The target was a glycosyltransferase from Morganellaceae.

Target sequence: MARDNYTRFLYVGRIIAYEQKNINELFYALSKLNGDWTLDIVGDGEDTDFLKNLALELDIEAKINWHGWQKNVWKYIKENVKYTSALVLSSTYEGFPMVLCEASSYGIFCISSNCPTGPEDIITPELNGLLYPVKDVASLANHLQSIIDGRLLPTHNEIKNAITKFNDENFANRLLSALKLS

Starting minibinder sequence: SKKLVDEYIVKFKGKTVIFKGLELKEFKSAFHKLLVFIFVNYGDKELIRKEDKKFIKYVKENFN

Backbone model:
């Protein structure tokens, strides 16, 4: 995905407040920011109306673009959203958060809660993203604000390279062998 | 007194990976890194979802 002169945050997934996706935490963090930003939300879910009302209460509703569910999400984002500064994941827990792998493979910087489990195995801090403690709204807000304030993000290729370290079969086998008892 | 993984086998794309003798935290981390490897080298999201579901079931049955 491309970047422009605007700060543009992205969320992709089910629209759920609190457990699991915890999008309300993202909204609280966004409400603390100074400067110009937008959030694109791609997905649907049972808490859409609740979160729209929360956005009104927090006075951020004008900055949020609701795209709904899309069959080919990444094609849709490339063609219709076009520009993204960072993808954000505020989950309280995950199985394997595939969205972080997908975003990284498109060169999108990821800001994720360090929730159990998966984010710390996908995100190399400062390379393809940043981690923050679950429920730490201030830490999330600080990461988001740093992007508004002109944080130099890694290039798309540098972000992609953060996960391609796993594309060498010999590296993966060496890692797994090092975790076995000899 | 933590339980160790006895033997967990993943077969995919003609390859076999064996997890053995790991504490649960290390096991989950190593398994997730294997899923990243599969994503990067094959892009096979259905395989990743299938293996993750099997993994979750195994962990529930053997560590809970």
């Amino acid at each position: 995905m491309a970047r422009d002169n605007y700060t543009r945050f992205l969320y992709v997934g089910r629209i759920i407040a609190y457990e699991q996706k915890n999008i309300n935490e993202l909204f609280y963090a966004l409400s603390k920011l100074n400067g110009d930003w937008t959030l694109d939300i791609v997905g649907d879910g049972e808490d859409t109306d609740f979160l729209k009302n929360l956005a009104l209460e927090l006075d951020i509703e004008a900055k949020i673009n609701w795209h709904g569910w899309q069959k080919n999400v990444w094609k849709y984002i490339k063609e219709n959203v076009k520009y993204t500064s960072a993808l954000v994941l505020s989950s309280t827990y995950e199985g394997f958060p595939m969205v972080l792998c997908e975003a990284s493979s498109y060169g999108i910087f990821c800001i994720s809660s360090n929730c159990p489990t998966g984010p710390e195995d996908i995100i190399t801090p400062e390379l393809n993203g940043l981690l923050y403690p679950v429920k730490d709204v201030a830490s999330l807000a600080n990461h988001l604000q740093s992007i508004i304030d002109g944080r130099l993000l890694p290039t798309h290729n540098e972000i992609k390279n953060a996960i391609t370290k796993f594309n060498d079969e010999n590296f993966a086998n060496r890692l797994l062998s090092a975790l076995k008892l000899s | 007194s933590k339980k160790l993984v006895d033997e967990y086998i993943v077969k995919f794309k003609g390859k076999t990976v064996i997890f053995k003798g790991l504490e649960l935290k290390e096991f989950k981390s190593a398994f997730h890194k294997l899923l990243v490897f599969i994503f990067v080298n094959y892009g096979d999201k259905e395989l990743i979802r299938k293996e993750d579901k099997k993994f979750i079931k195994y962990v529930k049955e053997n560590f809970n």

All structures and binding changes were computed from modelled interfaces, not measured.

Round 1 made binder edits K15I, F37Y and F39A. K15 had no stable target contact; in helix 1, F37 lay against target F166, N167 and D168, and F39 against M98, C101, E102 and S105. This binder was predicted to perform far worse than the template (the best design so far), which was kept. It could not be placed reliably on the target. Removing the F39 ring may have emptied a broad contact, although that edit was not tested alone.

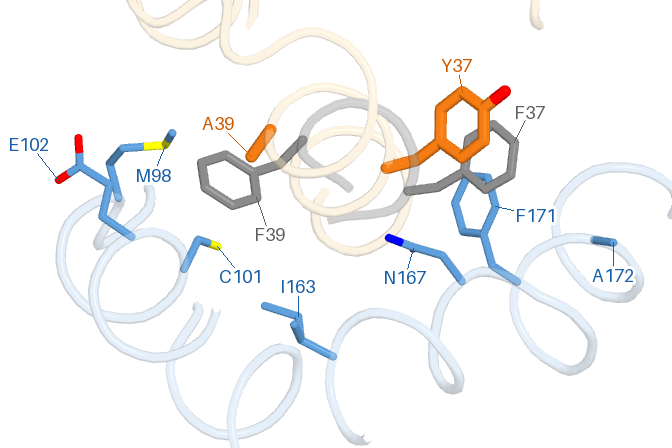
F39A and F37Y near target M98, C101, E102 and N167, with old side chains gray, new ones orange and target residues blue. In every panel, a dashed line is a polar contact in that particular model; a bond that most other predictions lack is treated as absent in the text.

Round 2 introduced K28Y in helix 1, where the lysine grazed target T117. The predicted effect on binding was favorable, and the variant became the template. Y28 packed against T117, probably because a rigid ring covered the threonine better than a flexible lysine did.

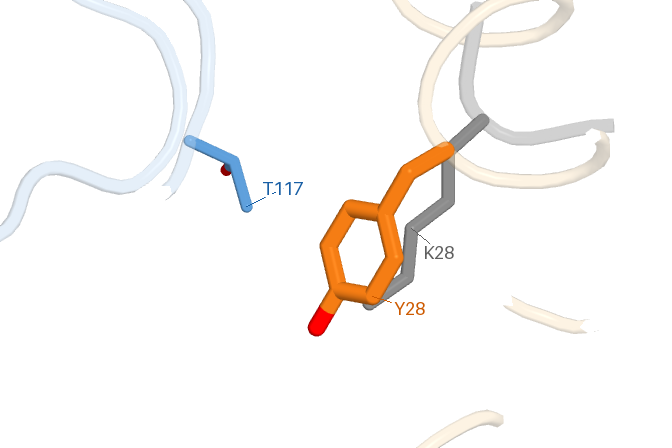
K28Y beside target T117.

Round 3 combined K33R, L35W and K45I. K33 brushed target D121, L35 rested on F96, and K45, in helix 2, contacted M98 and formed a salt bridge with E102. Affinity was estimated to be far below the template's, and the edits were discarded. No dependable pose emerged. Crowding of F96 by tryptophan and loss of the salt bridge were both plausible causes.

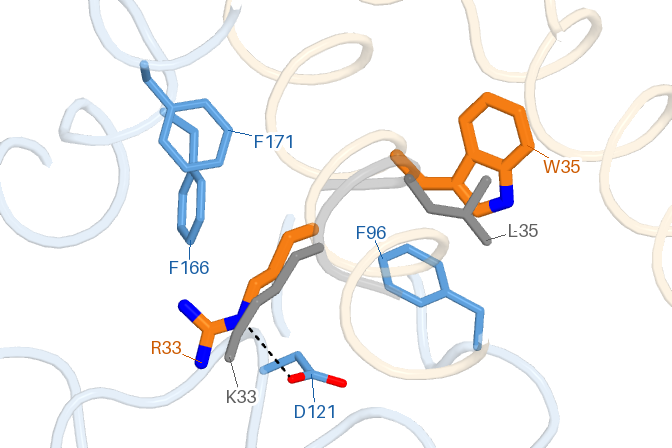
K33R and L35W with target F96, D121 and F166.

Round 4 tested T16D, V17Y and V36S. In strand 2, T16 skimmed target K180 and V17 contacted L176; in helix 1, V36 sat against F96 and F166. After these edits, the binder was expected to bind much more loosely, so the template stood. The binding mode was uncertain. A small polar serine would suit the two aromatic rings poorly, but the strand edits could also have contributed.

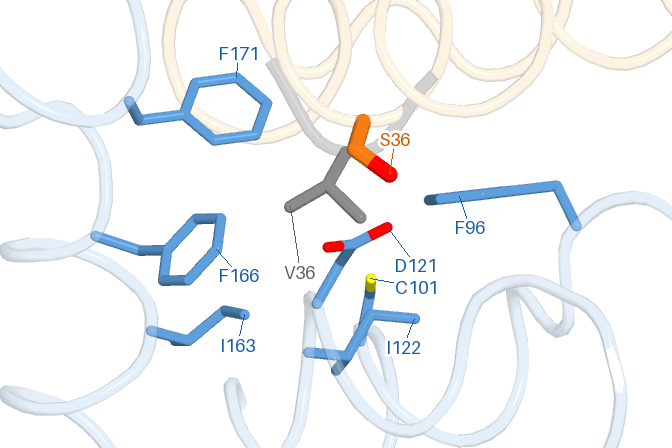
V36S with target F96, I122 and F166.

Round 5 brought K25M, L34E and F37Y into helix 1. Of the original residues, only F37 had a steady target contact, here with A172. This binder was predicted to fall far short of the template and was dropped. With no trustworthy pose, contacts offered no explanation, though a charge replacing L34 might have disturbed hydrophobic packing.

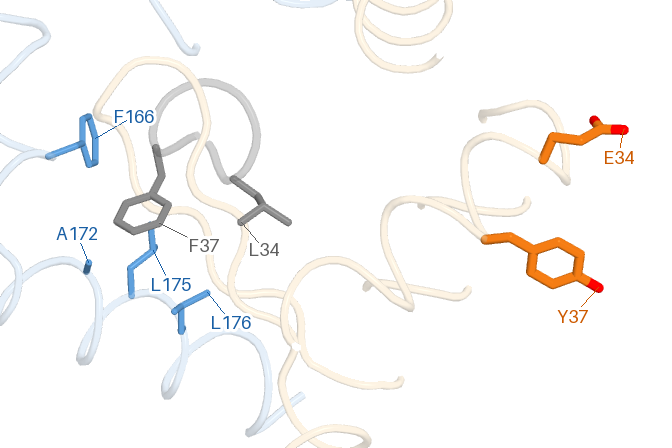
F37Y and L34E laid onto the earlier design's pose, near target A172, L175 and L176.

Round 6 made F19Y, L22P and F37W. F19, in strand 2, lay on target L179, the loop residue L22 grazed S182, and F37 contacted A172. The computed effect was strongly unfavorable, leaving the template unchanged. The complex could not be modelled with confidence. The added hydroxyl, constrained loop or larger ring could each have been responsible.

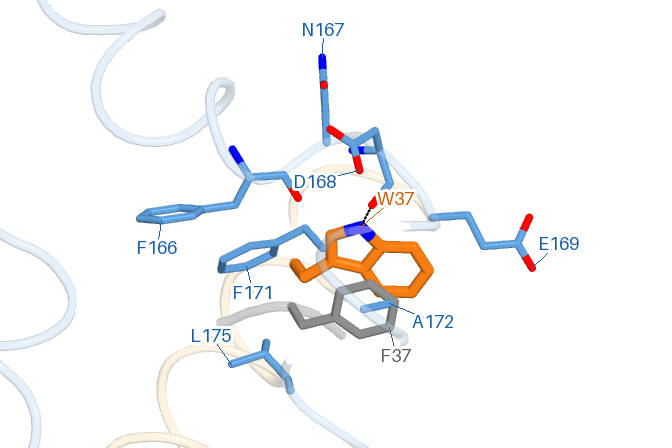
F37W near target F166, F171 and A172.

Round 7 combined V40P, N41V and K45Y. V40 touched target I163, T164 and N167; N41 hydrogen-bonded to the F166 backbone; and K45 contacted M98 and paired with E102. Estimated affinity was far lower than the template's, and no edit was kept. Again the pose was unresolved. Proline could have distorted helix 1, while the other edits removed groups that made polar contacts.

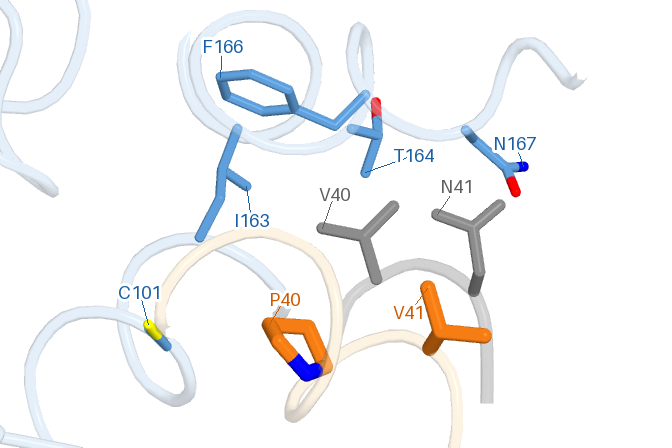
V40P and N41V laid onto the earlier design's pose, near target I163, T164, F166 and N167.

Round 8 introduced H32Y in helix 1. The histidine packed against target F96, T117, G118 and D121 and hydrogen-bonded to D121 and the G95 backbone. After this edit, the binder was expected to bind more loosely, and the template was retained. Y32 kept the packing and the G95 bond but exchanged the D121 hydrogen bond for one to T117. Binder K33 gained a salt bridge to D121, and binder D52 a bond to the F96 backbone. These gains apparently did not offset the extra bulk or the lost bond.

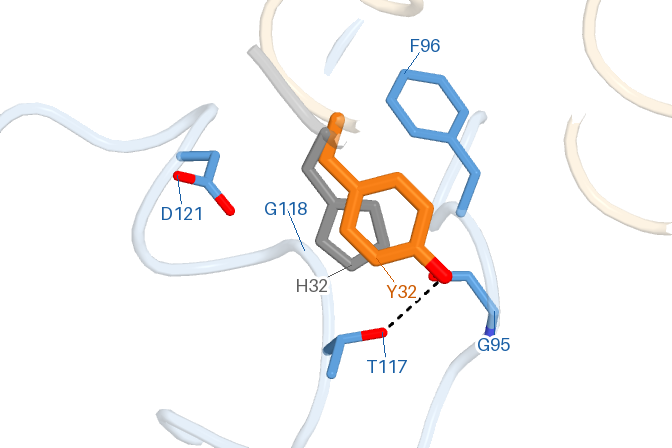
H32Y among target G95, F96, T117, G118 and D121.

Round 9 tested K11E, Y28K and V36I. K11, in strand 1, had no stable target contact, Y28 covered target T117, and V36 met F96 and F166. This binder was predicted to roughly match the template and was not adopted. E11 remained unengaged and K28 only skimmed T117 and D121, whereas I36 additionally reached I122. Binder F39 also gained target I163, and D52 bonded to the F96 backbone. Better packing around position 36 may have compensated for losing the tyrosine.

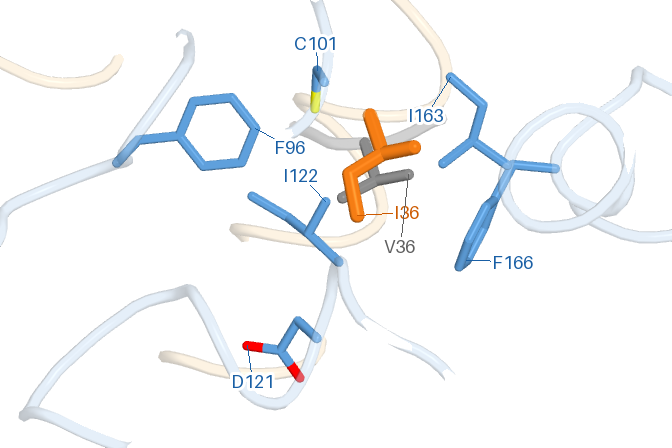
V36I with target F96, I122 and F166.

Round 10 made I18W in strand 2, where isoleucine lightly touched target L179 and K180. The predicted effect was essentially null, and the template stayed. W18 merely grazed L179, and binder N41 lost its bond to the target F166 backbone. The larger ring seemed to find little surface to cover.

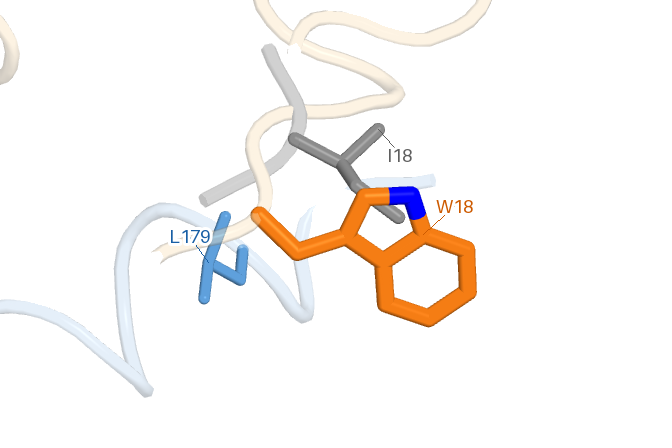
I18W near target L179.

Round 11 introduced H32N, replacing the histidine that lay against target F96, T117, G118 and D121 and bonded to G95 and D121. Affinity was estimated to be higher than the template's, and the edit was carried forward. N32 gave up the G95 bond and some packing, but stayed against F96 and hydrogen-bonded to both T117 and D121. Binder D52 also bonded to the F96 backbone. Taken with H32Y, this suggested that the site preferred a compact polar group that preserved the D121 bond.

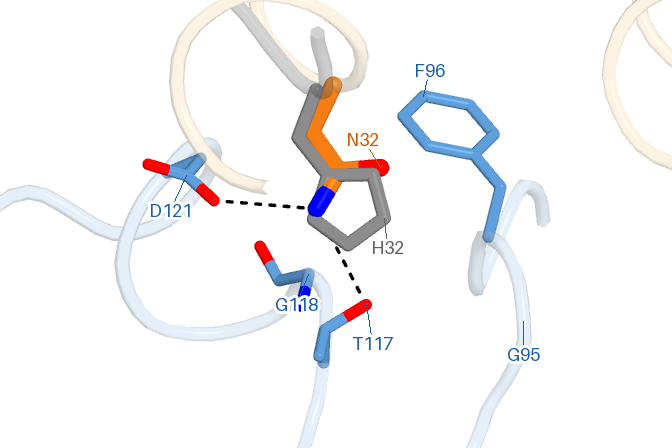
H32N among target G95, F96, T117, G118 and D121.

Round 12 tested K33D in helix 1. In this template, K33 formed a salt bridge with target D121 and packed against F166. After the charge reversal, the binder was expected to bind more loosely, and the edit was rejected. D33 retained F166 and paired with target R174, but put a negative charge close to D121. That repulsion, together with the lost lysine bridge, probably outweighed the new pairing.

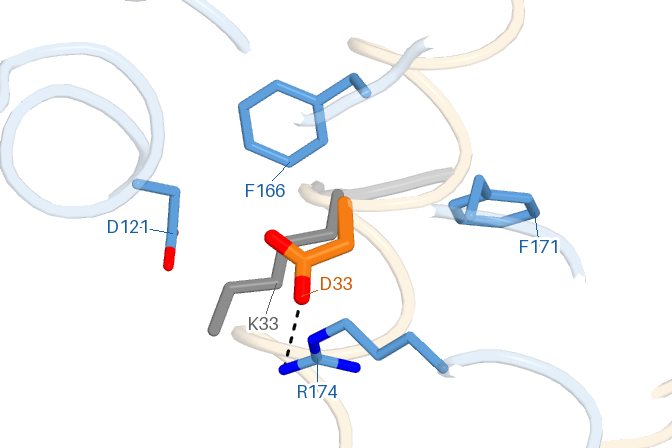
K33D with target D121, F166 and R174.

Round 13 combined G21N, F27L and Y58F. The loop residue G21 brushed target S182, while F27 in helix 1 and Y58 in helix 2 had no lasting target contact. This binder was predicted to perform about as well as the template, which remained in place. None of the new side chains engaged the target steadily, consistent with tolerant positions outside the main interface.

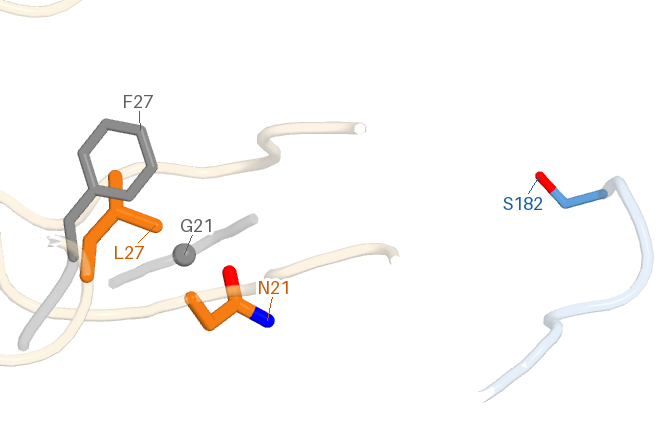
G21N and F27L, with target S182.

Round 14 made V36I, F37Y and E51L. V36 contacted target F96 and F166, F37 here lay on F171, and E51, in helix 2, had no stable target contact. The computed effect was favorable, and all three edits entered the template. I36 extended its packing to D121 and I122, Y37 only grazed F166, and L51 stayed clear of the target. Fuller packing by isoleucine was a plausible explanation, but no variant isolated it. F37Y was evidently tolerated here, so it was unlikely to explain rounds 1 and 5 by itself.

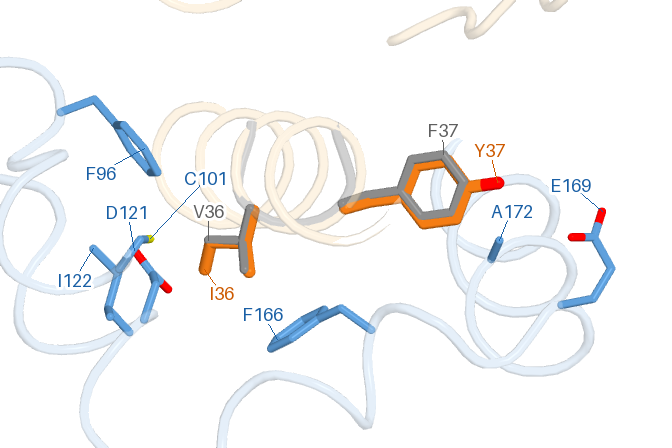
V36I and F37Y with target F96, D121, I122 and F166.

Round 15 introduced I36Q, replacing the isoleucine that met target F96, D121, I122 and F166. Affinity was estimated to be far below the template's, and I36 was kept. Q36 still touched F96, I122 and F166 but not D121, and binder F39 lost target I163. Burying a polar amide among these hydrophobic side chains was probably costly.

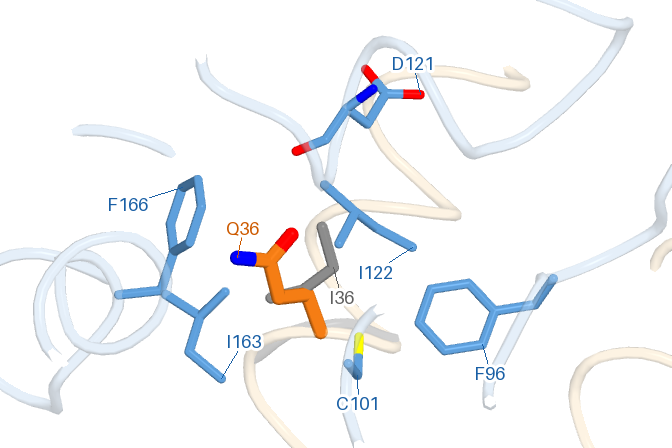
I36Q among target F96, D121, I122 and F166.

Round 16 tested I36F at the same site, against target F96, D121, I122 and F166. After this edit, the binder was expected to bind much more loosely, and the template held. F36 newly reached target C101 and I163 but lost D121, while binder F39 lost its own I163 contact. The ring was probably too large and disrupted neighboring packing, suggesting that shape mattered as well as hydrophobicity.

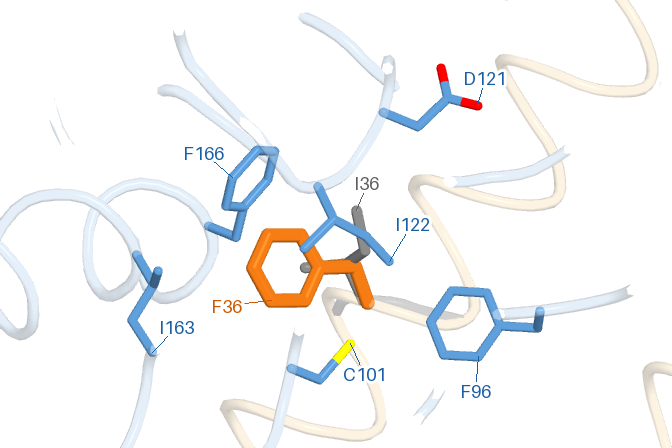
I36F among target F96, C101, I122, I163 and F166.

Round 17 combined Y28K, N32H and I56Q. Y28 covered target T117, N32 contacted F96 and bonded to T117 and D121, and I56, in helix 2, skimmed G95. This binder was predicted to underperform the template and was set aside. K28 only brushed T117 and D121, and Q56 still grazed G95. H32 bonded to G95, T117 and D121, so the contacts alone did not explain the decline. It agreed with rounds 2 and 11, whose edits were reversed here, although the three changes were not separated.

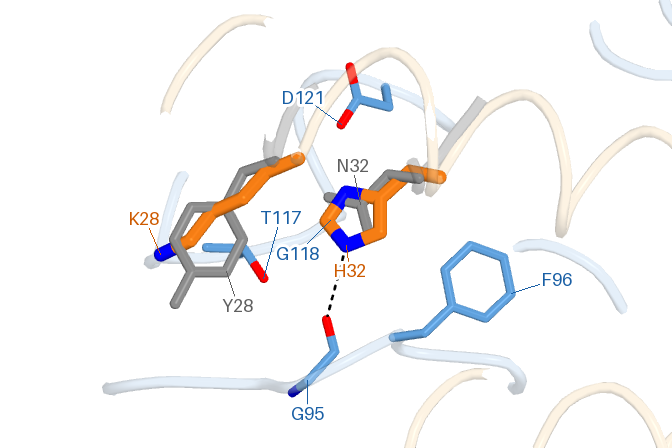
N32H and Y28K with target G95, F96, T117 and D121.

The best design overall came from round 14 and carried K28Y, H32N, V36I, F37Y and E51L. It was predicted to bind far better than the starting design, through a confidently modelled interface.

Final sequence: SKKLVDEYIVKFKGKTVIFKGLELKEFYSAFNKLLIYIFVNYGDKELIRKLDKKFIKYVKENFN

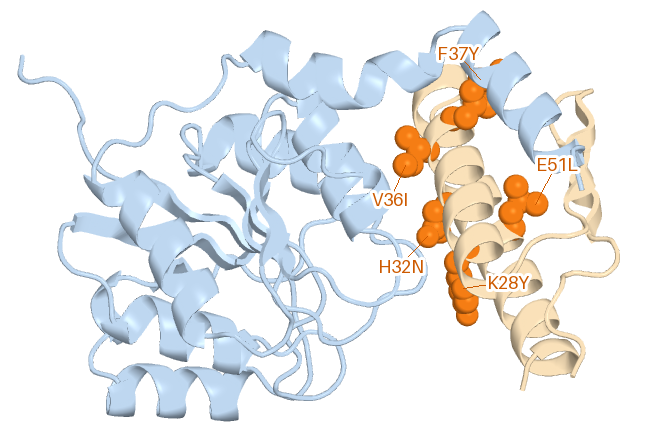
The final complex, with the target pale blue, the binder pale orange and side chains differing from the start as orange spheres.

For this target, the predictions favored an interface centered on binder helix 1. They preferred an aromatic ring at position 28 over target T117, a compact polar residue at 32 bonding to T117 and D121, and lysine over aspartate at 33, near D121. Position 36 was best served by a medium-sized, branched hydrophobic side chain against target F96, I122 and F166.

The favored design also retained binder L35 and I48 on target F96, F39 across M98, C101, E102 and I163, and V40 against I163 and F166. Binder N41 and D52 bonded to the target backbone, and K45 paired with target E102. These residues were never edited individually, so their separate contributions remained uncertain. The predictions argued against tyrosine at 32, negative charge at 33, polar or aromatic side chains at 36, and changing several of the retained contact residues at once.